The target was a glycosyltransferase from Bacillales.

Target sequence: MNVKKILFISDHGDPLAKLGGEQAGGQNNYVKQLATYLADMGLVIDVVTHWSDEKTPQIEAFGKSCRVIRIAAGRKGFVPKAEIADMLDDFYQEMDGLLPLEDYDIIHSHYWMSGLLGLSVKVAYGLPLVHTSHSLGIAKA

Starting minibinder: MTLQERMQRVNALINFALSLKAENGDDDEKLNKVLEKLFKKFAQLLSEAAKENKVIILDGDAEAGEEDLVEFEEEVEEEEAQ

All structures and binding effects described here were computed, and none was measured.

## Step 1: Phe39Leu + Ala50Met

In the binder's second helix, Phe39 lay against target Gln33, Leu34 and Tyr37, while Ala50 grazed the patch around target Ile106. The pair was predicted to be damaging and was dropped. Leu39 lost Gln33, and Met50 reached target Lys4, Ile6, Asp105 and Ile106. These contacts did not reveal which substitution was responsible.

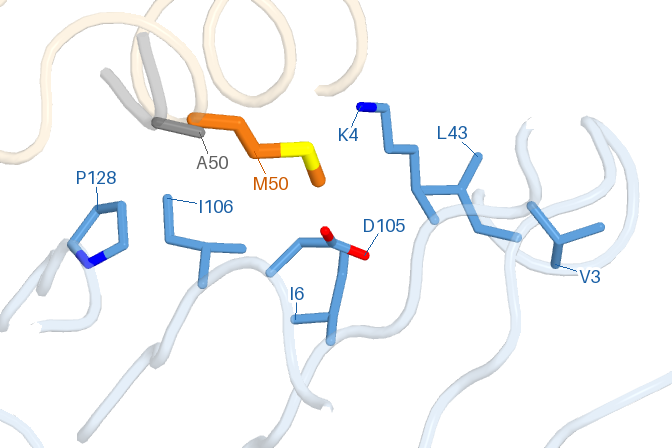
Ala50Met, with the old side chain gray, the new one orange, and target residues including Lys4, Ile6 and Ile106 blue. Each close-up shows one of several predicted models, with close polar atoms joined by dashes; some don't hold up in repeat predictions, and the text doesn't count them.

## Step 2: Asn11His + Leu46Met

Asn11, in the binder's first helix, hydrogen-bonded to target Tyr30; Leu46, in the second, skimmed a hydrophobic patch. These substitutions were predicted to be tolerated, without gain, so the starting design stayed. His11 kept the bond and Met46 met target Ile6, Ile106, His108 and Val130, so extra contact alone was apparently insufficient.

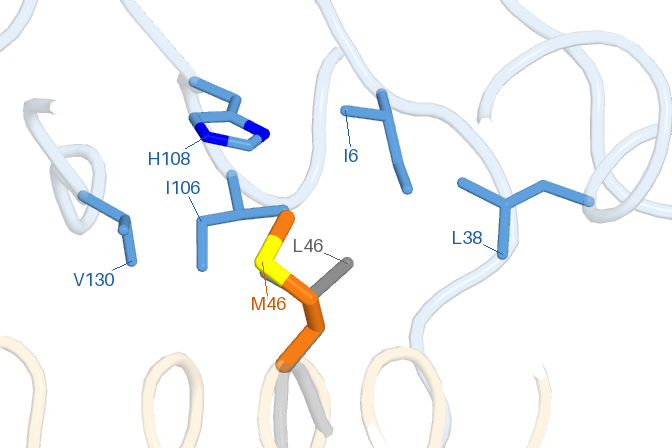
Leu46Met beside target Ile6, Ile106, His108 and Val130.

## Step 3: Lys40Glu + Ala43Val

On the second helix, Lys40 rested on target Tyr37 and Ala43 on target Met41. Replacing them was predicted to be damaging. Glu40 left the tyrosine and joined Val43 against Met41. Losing lysine's long chain over the ring, or crowding by valine, may have been the cost.

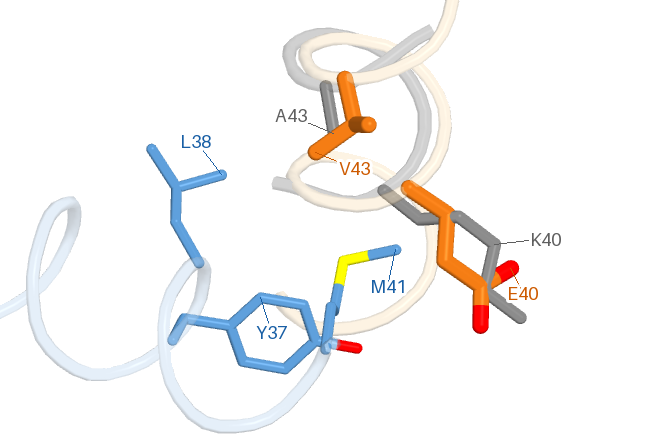
Lys40Glu + Ala43Val near target Tyr37, Leu38 and Met41.

## Step 4: Leu18Ser + Ala50Leu

First-helix Leu18 covered target Tyr30 and Gln33, whereas Ala50 made only light contact. The prediction was a damaging change. Leu50 spread over target Asn2, Val3, Asp105, Ile106 and Pro128, but Ser18 scarcely reached Gln33. Uncovering the tyrosine ring may have outweighed the new packing.

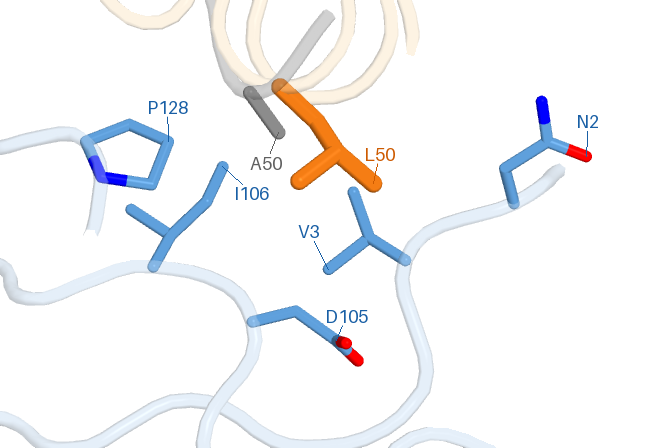
Ala50Leu with target Val3, Asp105, Ile106 and Pro128.

## Step 5: Ala50Ile + Ile57Ala

Ala50 was again replaced, now alongside Ile57, a binder strand residue that brushed target His131. This combination was predicted to be tolerated but was not kept. Ile50 engaged target Val3, Asp105, Ile106 and Pro128, and Ala57 remained peripheral. Position 50 seemed to accept bulk without clear benefit.

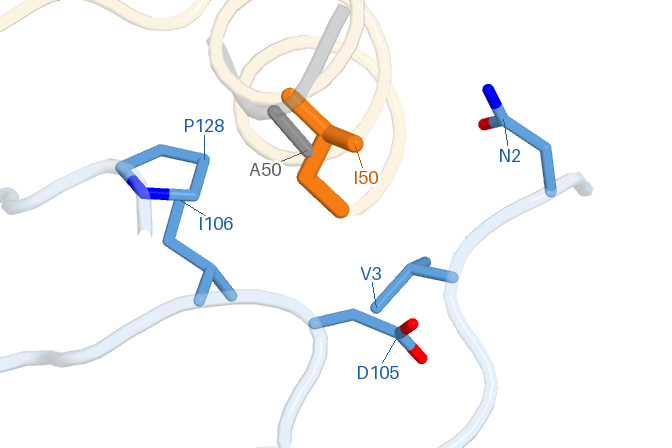
Ala50Ile near target Val3, Asp105, Ile106 and Pro128.

## Step 6: Ala49Val + Ile57Val

Second-helix Ala49 sat loosely by target Ile106, Pro128 and Val130, as Ile57 did by target His131. Predicted binding was essentially unchanged, leaving the start as the best design so far. Val49 settled onto Ile106 and Val130, while binder Asp61 lost a hydrogen bond to target Ser135, perhaps an even trade.

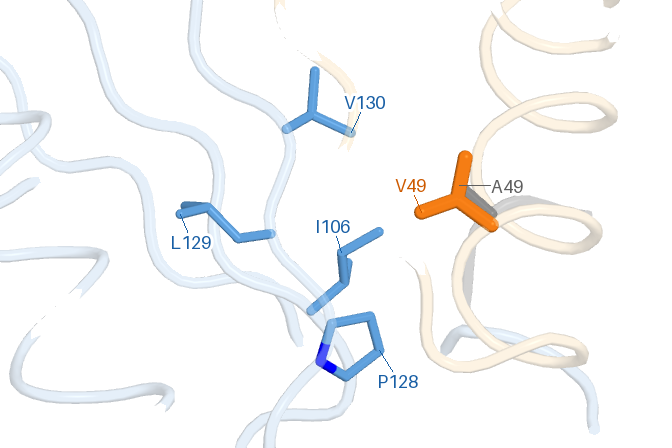
Ala49Val beside target Ile106, Pro128 and Val130.

## Step 7: Asn11Asp + Ile14Met

Both first-helix residues faced target Tyr30, Asn11 through a hydrogen bond and Ile14 through packing. The pair was predicted to be advantageous and was carried forward. Asp11 kept the bond and also pressed against the tyrosine, as did Met14. A carboxylate may accept the hydroxyl's hydrogen bond better, and flexible methionine may fit the ring better, but neither was tested alone.

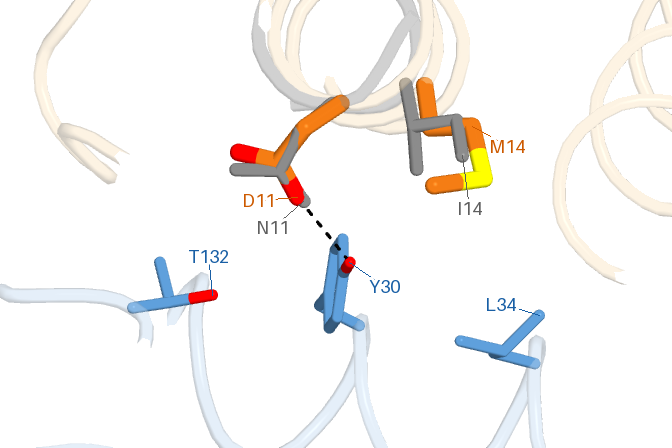
Asn11Asp + Ile14Met with target Tyr30, Leu34 and Thr132.

## Step 8: Glu36Ala + Phe39Ala

Both second-helix residues touched target Tyr37, with Phe39 extending to target Gln33 and Leu34. Trimming them was predicted to be tolerated, though it was not adopted. The alanines still met Tyr37, and binder Lys21 now hydrogen-bonded to Gln33 and Tyr37, possibly compensating for the missing ring.

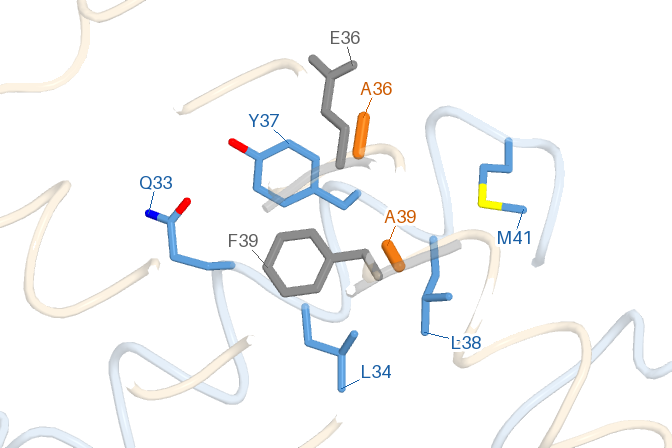
Glu36Ala + Phe39Ala facing target Gln33, Leu34 and Tyr37.

## Step 9: Phe39Ala + Ser47Asp

The same Phe39 truncation came with a substitution at Ser47, which grazed target Val3. The predicted effect was neutral, and the step 7 design stayed. Binder Lys21 formed its bonds again, and Asp47 bonded to the backbone of target Asn2 and Val3. Lost packing on target Tyr30 may have offset these gains.

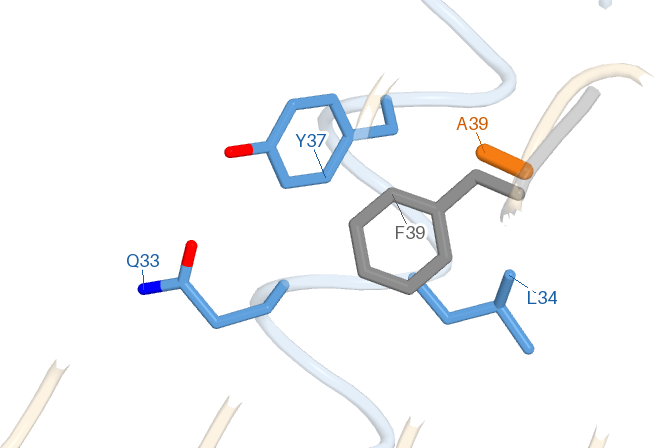
Phe39Ala opposite target Gln33, Leu34 and Tyr37.

## Step 10: Leu18Phe + Gly60Tyr

Leu18 lay on target Tyr30 and Gln33; Gly60, just past the binder's strand, paired with the backbone of target Ser133. Enlarging both was predicted to be severely damaging. Their contacts persisted and Tyr60 added target Thr132 and His134, but binder Leu58 and Asp61 lost hydrogen bonds to target Ser133 and Ser135, respectively. The loop may have needed glycine's flexibility, although Phe18 could also have hurt.

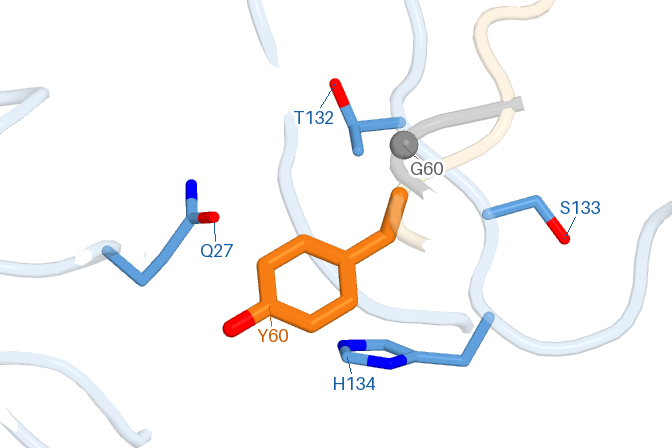
Gly60Tyr alongside target Thr132, Ser133 and His134.

## Step 11: Asp11Ile + Leu18Gln

Asp11 bonded to target Tyr30, and Leu18 leaned on the same residue. A strongly damaging effect was predicted. Ile11 hardly reached the tyrosine, Gln18 exchanged its packing for a hydrogen bond to target Gln33, and binder Asn15 also let go of Tyr30. Abandoning that ring was the likely cause.

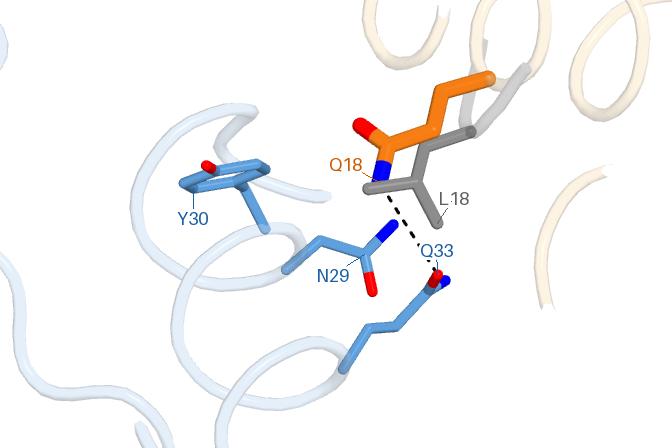
Leu18Gln near target Asn29, Tyr30 and Gln33.

## Step 12: Ala49Gly + Leu58Asn

Ala49 made only glancing contacts, while Leu58, on the binder's strand, covered target Val130 and Thr132. This pair was predicted to be highly damaging. Asn58 bonded to Thr132 but left Val130, and binder Gly60 and Asp61 lost bonds to the target backbone. A polar group probably suited this spot poorly, and glycine may have loosened the helix.

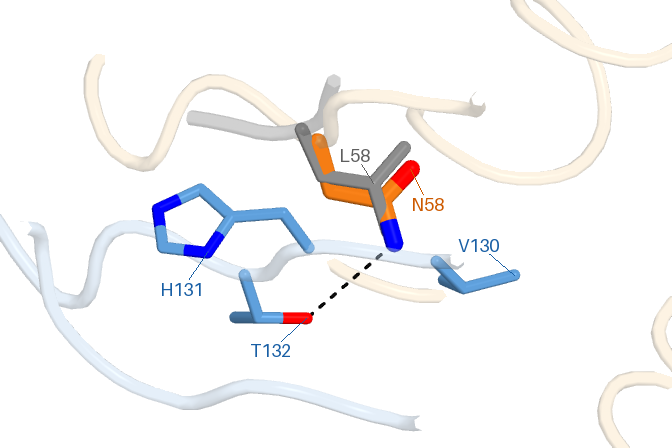
Leu58Asn with target Val130, His131 and Thr132.

## Step 13: Glu36Asp + Leu58Phe

Glu36 contacted target Tyr37, and Leu58 target Val130 and Thr132. The substitutions were predicted to be damaging. Both new residues retained those contacts and the strand pairing held, so the contacts offered no explanation.

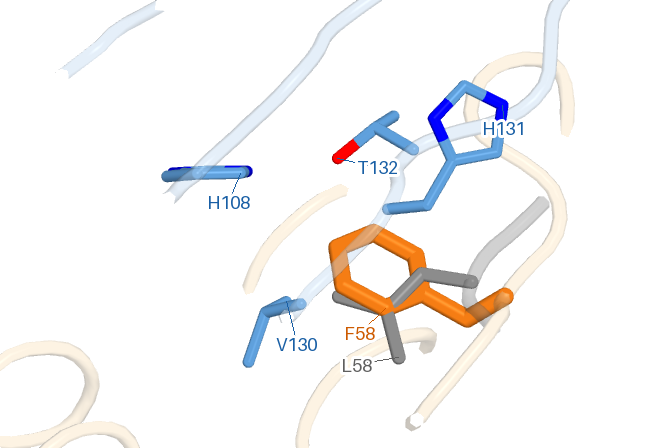
Leu58Phe beside target His108, Val130 and Thr132.

## Step 14: Ala43Val + Asp59Gly

Ala43 sat against target Met41, and strand residue Asp59 skimmed target Thr132 and Ser133. Here the prediction was severely damaging. Val43 added target Leu43, but binder Asp11 and Met14 lost packing on target Tyr30, as did Glu36 on target Tyr37. Valine may have displaced the helices, or glycine may have destabilized the strand.

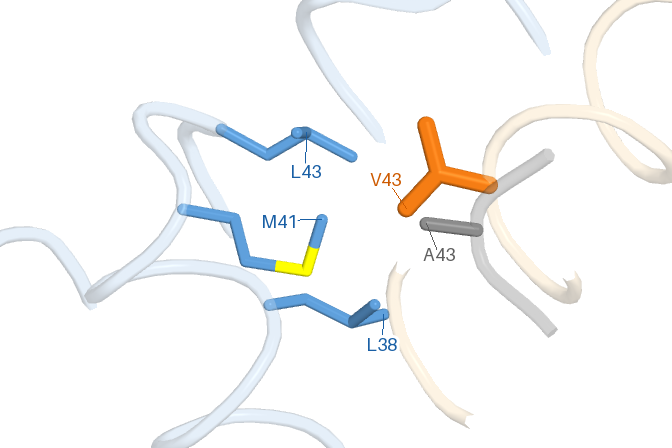
Ala43Val near target Leu38, Met41 and Leu43.

## Step 15: Ala49Asp + Asp61Glu

Ala49 bordered target Ile106, and loop residue Asp61 bonded to the backbone of target Ser135. Changing both was predicted to be very damaging. Asp49 pressed on Ile106, Glu61 lost the bond, and binder Leu58 lost one to target Ser133. Charge against a hydrophobic surface and an overlong loop side chain were both plausible causes.

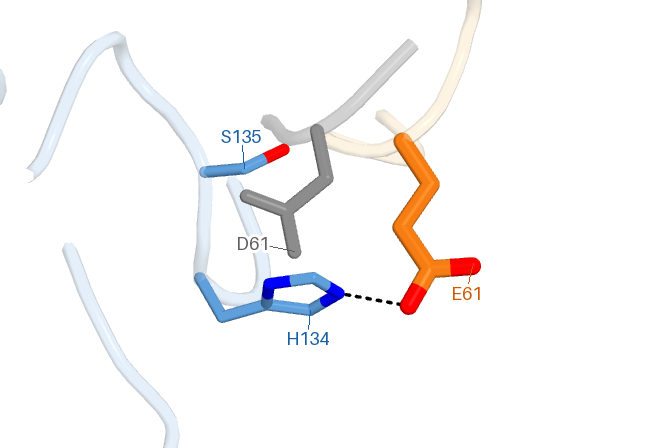
Asp61Glu with target His134 and Ser135.

## Step 16: Ala22Glu + Phe42Val

First-helix Ala22 had no lasting target contact, whereas second-helix Phe42 bridged target Leu34 and His108. The pair was predicted to be damaging. Glu22 merely grazed target Asn29, and Val42 held only Leu34, suggesting that valine was too short to span the gap.

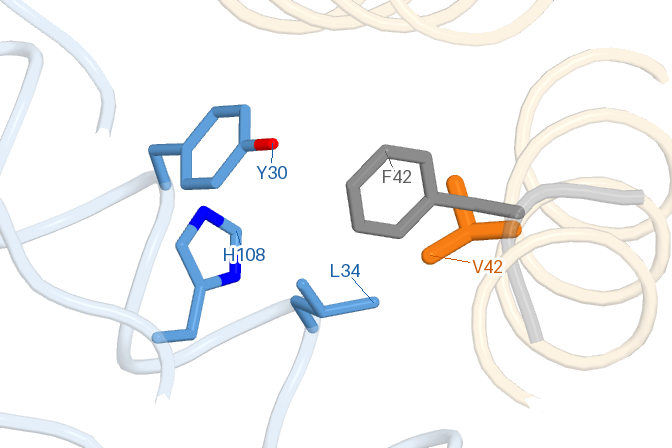
Phe42Val among target Tyr30, Leu34 and His108.

## Step 17: Lys51Glu + Leu58Ile

Lys51, late in the second helix, brushed target Met1, and Leu58 covered target Val130 and Thr132. These changes were predicted to be tolerated but were not retained. Glu51 rested on Met1. Ile58 lost Val130 yet preserved the strand's hydrogen bonds, which perhaps mattered more.

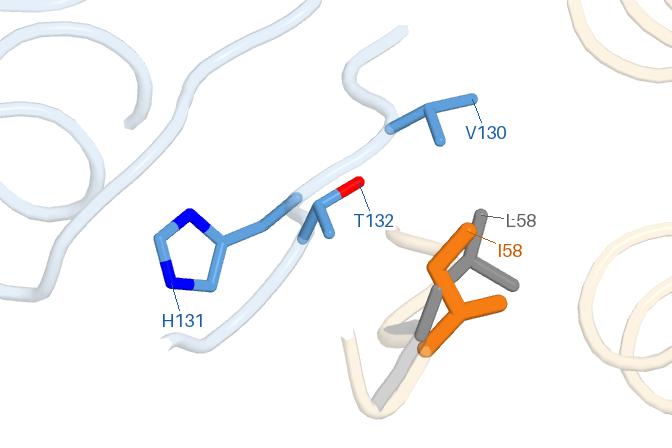
Leu58Ile alongside target Val130, His131 and Thr132.

## Step 18: Phe39Ala + Leu46Tyr

Phe39 lay on target Gln33, Leu34 and Tyr37, while Leu46 only just reached target Val3, Ile6, Ile106 and Val130. Against the best design so far, the pair was predicted to be advantageous and was kept. Tyr46 filled that hydrophobic patch and hydrogen-bonded to target His108, while binder Lys21 again bonded to Gln33 and Tyr37. Phe39Ala had appeared in neutral pairs, hinting that the tyrosine's ring and hydroxyl mattered, but neither substitution was isolated.

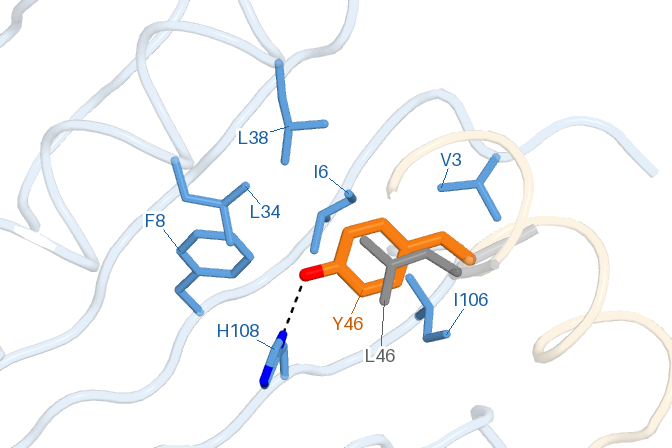
Leu46Tyr among target Val3, Ile6, Ile106 and His108.

## The resulting design

The best design overall carried Asn11Asp + Ile14Met + Phe39Ala + Leu46Tyr. It was predicted to bind far better than the start, with a confidently modelled interface.

Final sequence: MTLQERMQRVDALMNFALSLKAENGDDDEKLNKVLEKLAKKFAQLYSEAAKENKVIILDGDAEAGEEDLVEFEEEVEEEEAQ

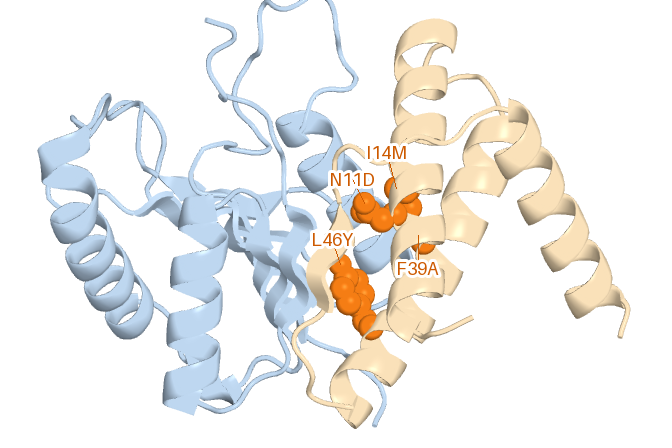
The final complex, with the target pale blue, the binder pale orange, and side chains differing from the start as orange spheres.

## What the predictions favored

Because substitutions came in pairs, preferences at single positions remained inferences. Around target Tyr30, the predictions favored a hydrogen-bond acceptor at binder position 11, methionine at 14 and leucine at 18. Near target His108 they favored aromatics: phenylalanine at 42 and tyrosine at 46, combining hydrophobic packing with a hydrogen bond. Alanine sufficed at 39, with binder Lys21 bonding to target Gln33 and Tyr37.

They also favored intact backbone pairing of binder residues 56, 58 and 60 with target Leu129, His131 and Ser133, along with leucine or isoleucine at 58, glycine at 60 and aspartate at 61. The changes to avoid, seen only in pairs predicted to be damaging, included replacing binder Leu18, shrinking Phe42, and placing valine at 43, aspartate at 49, glycine at 49 or 59, or asparagine or phenylalanine at 58.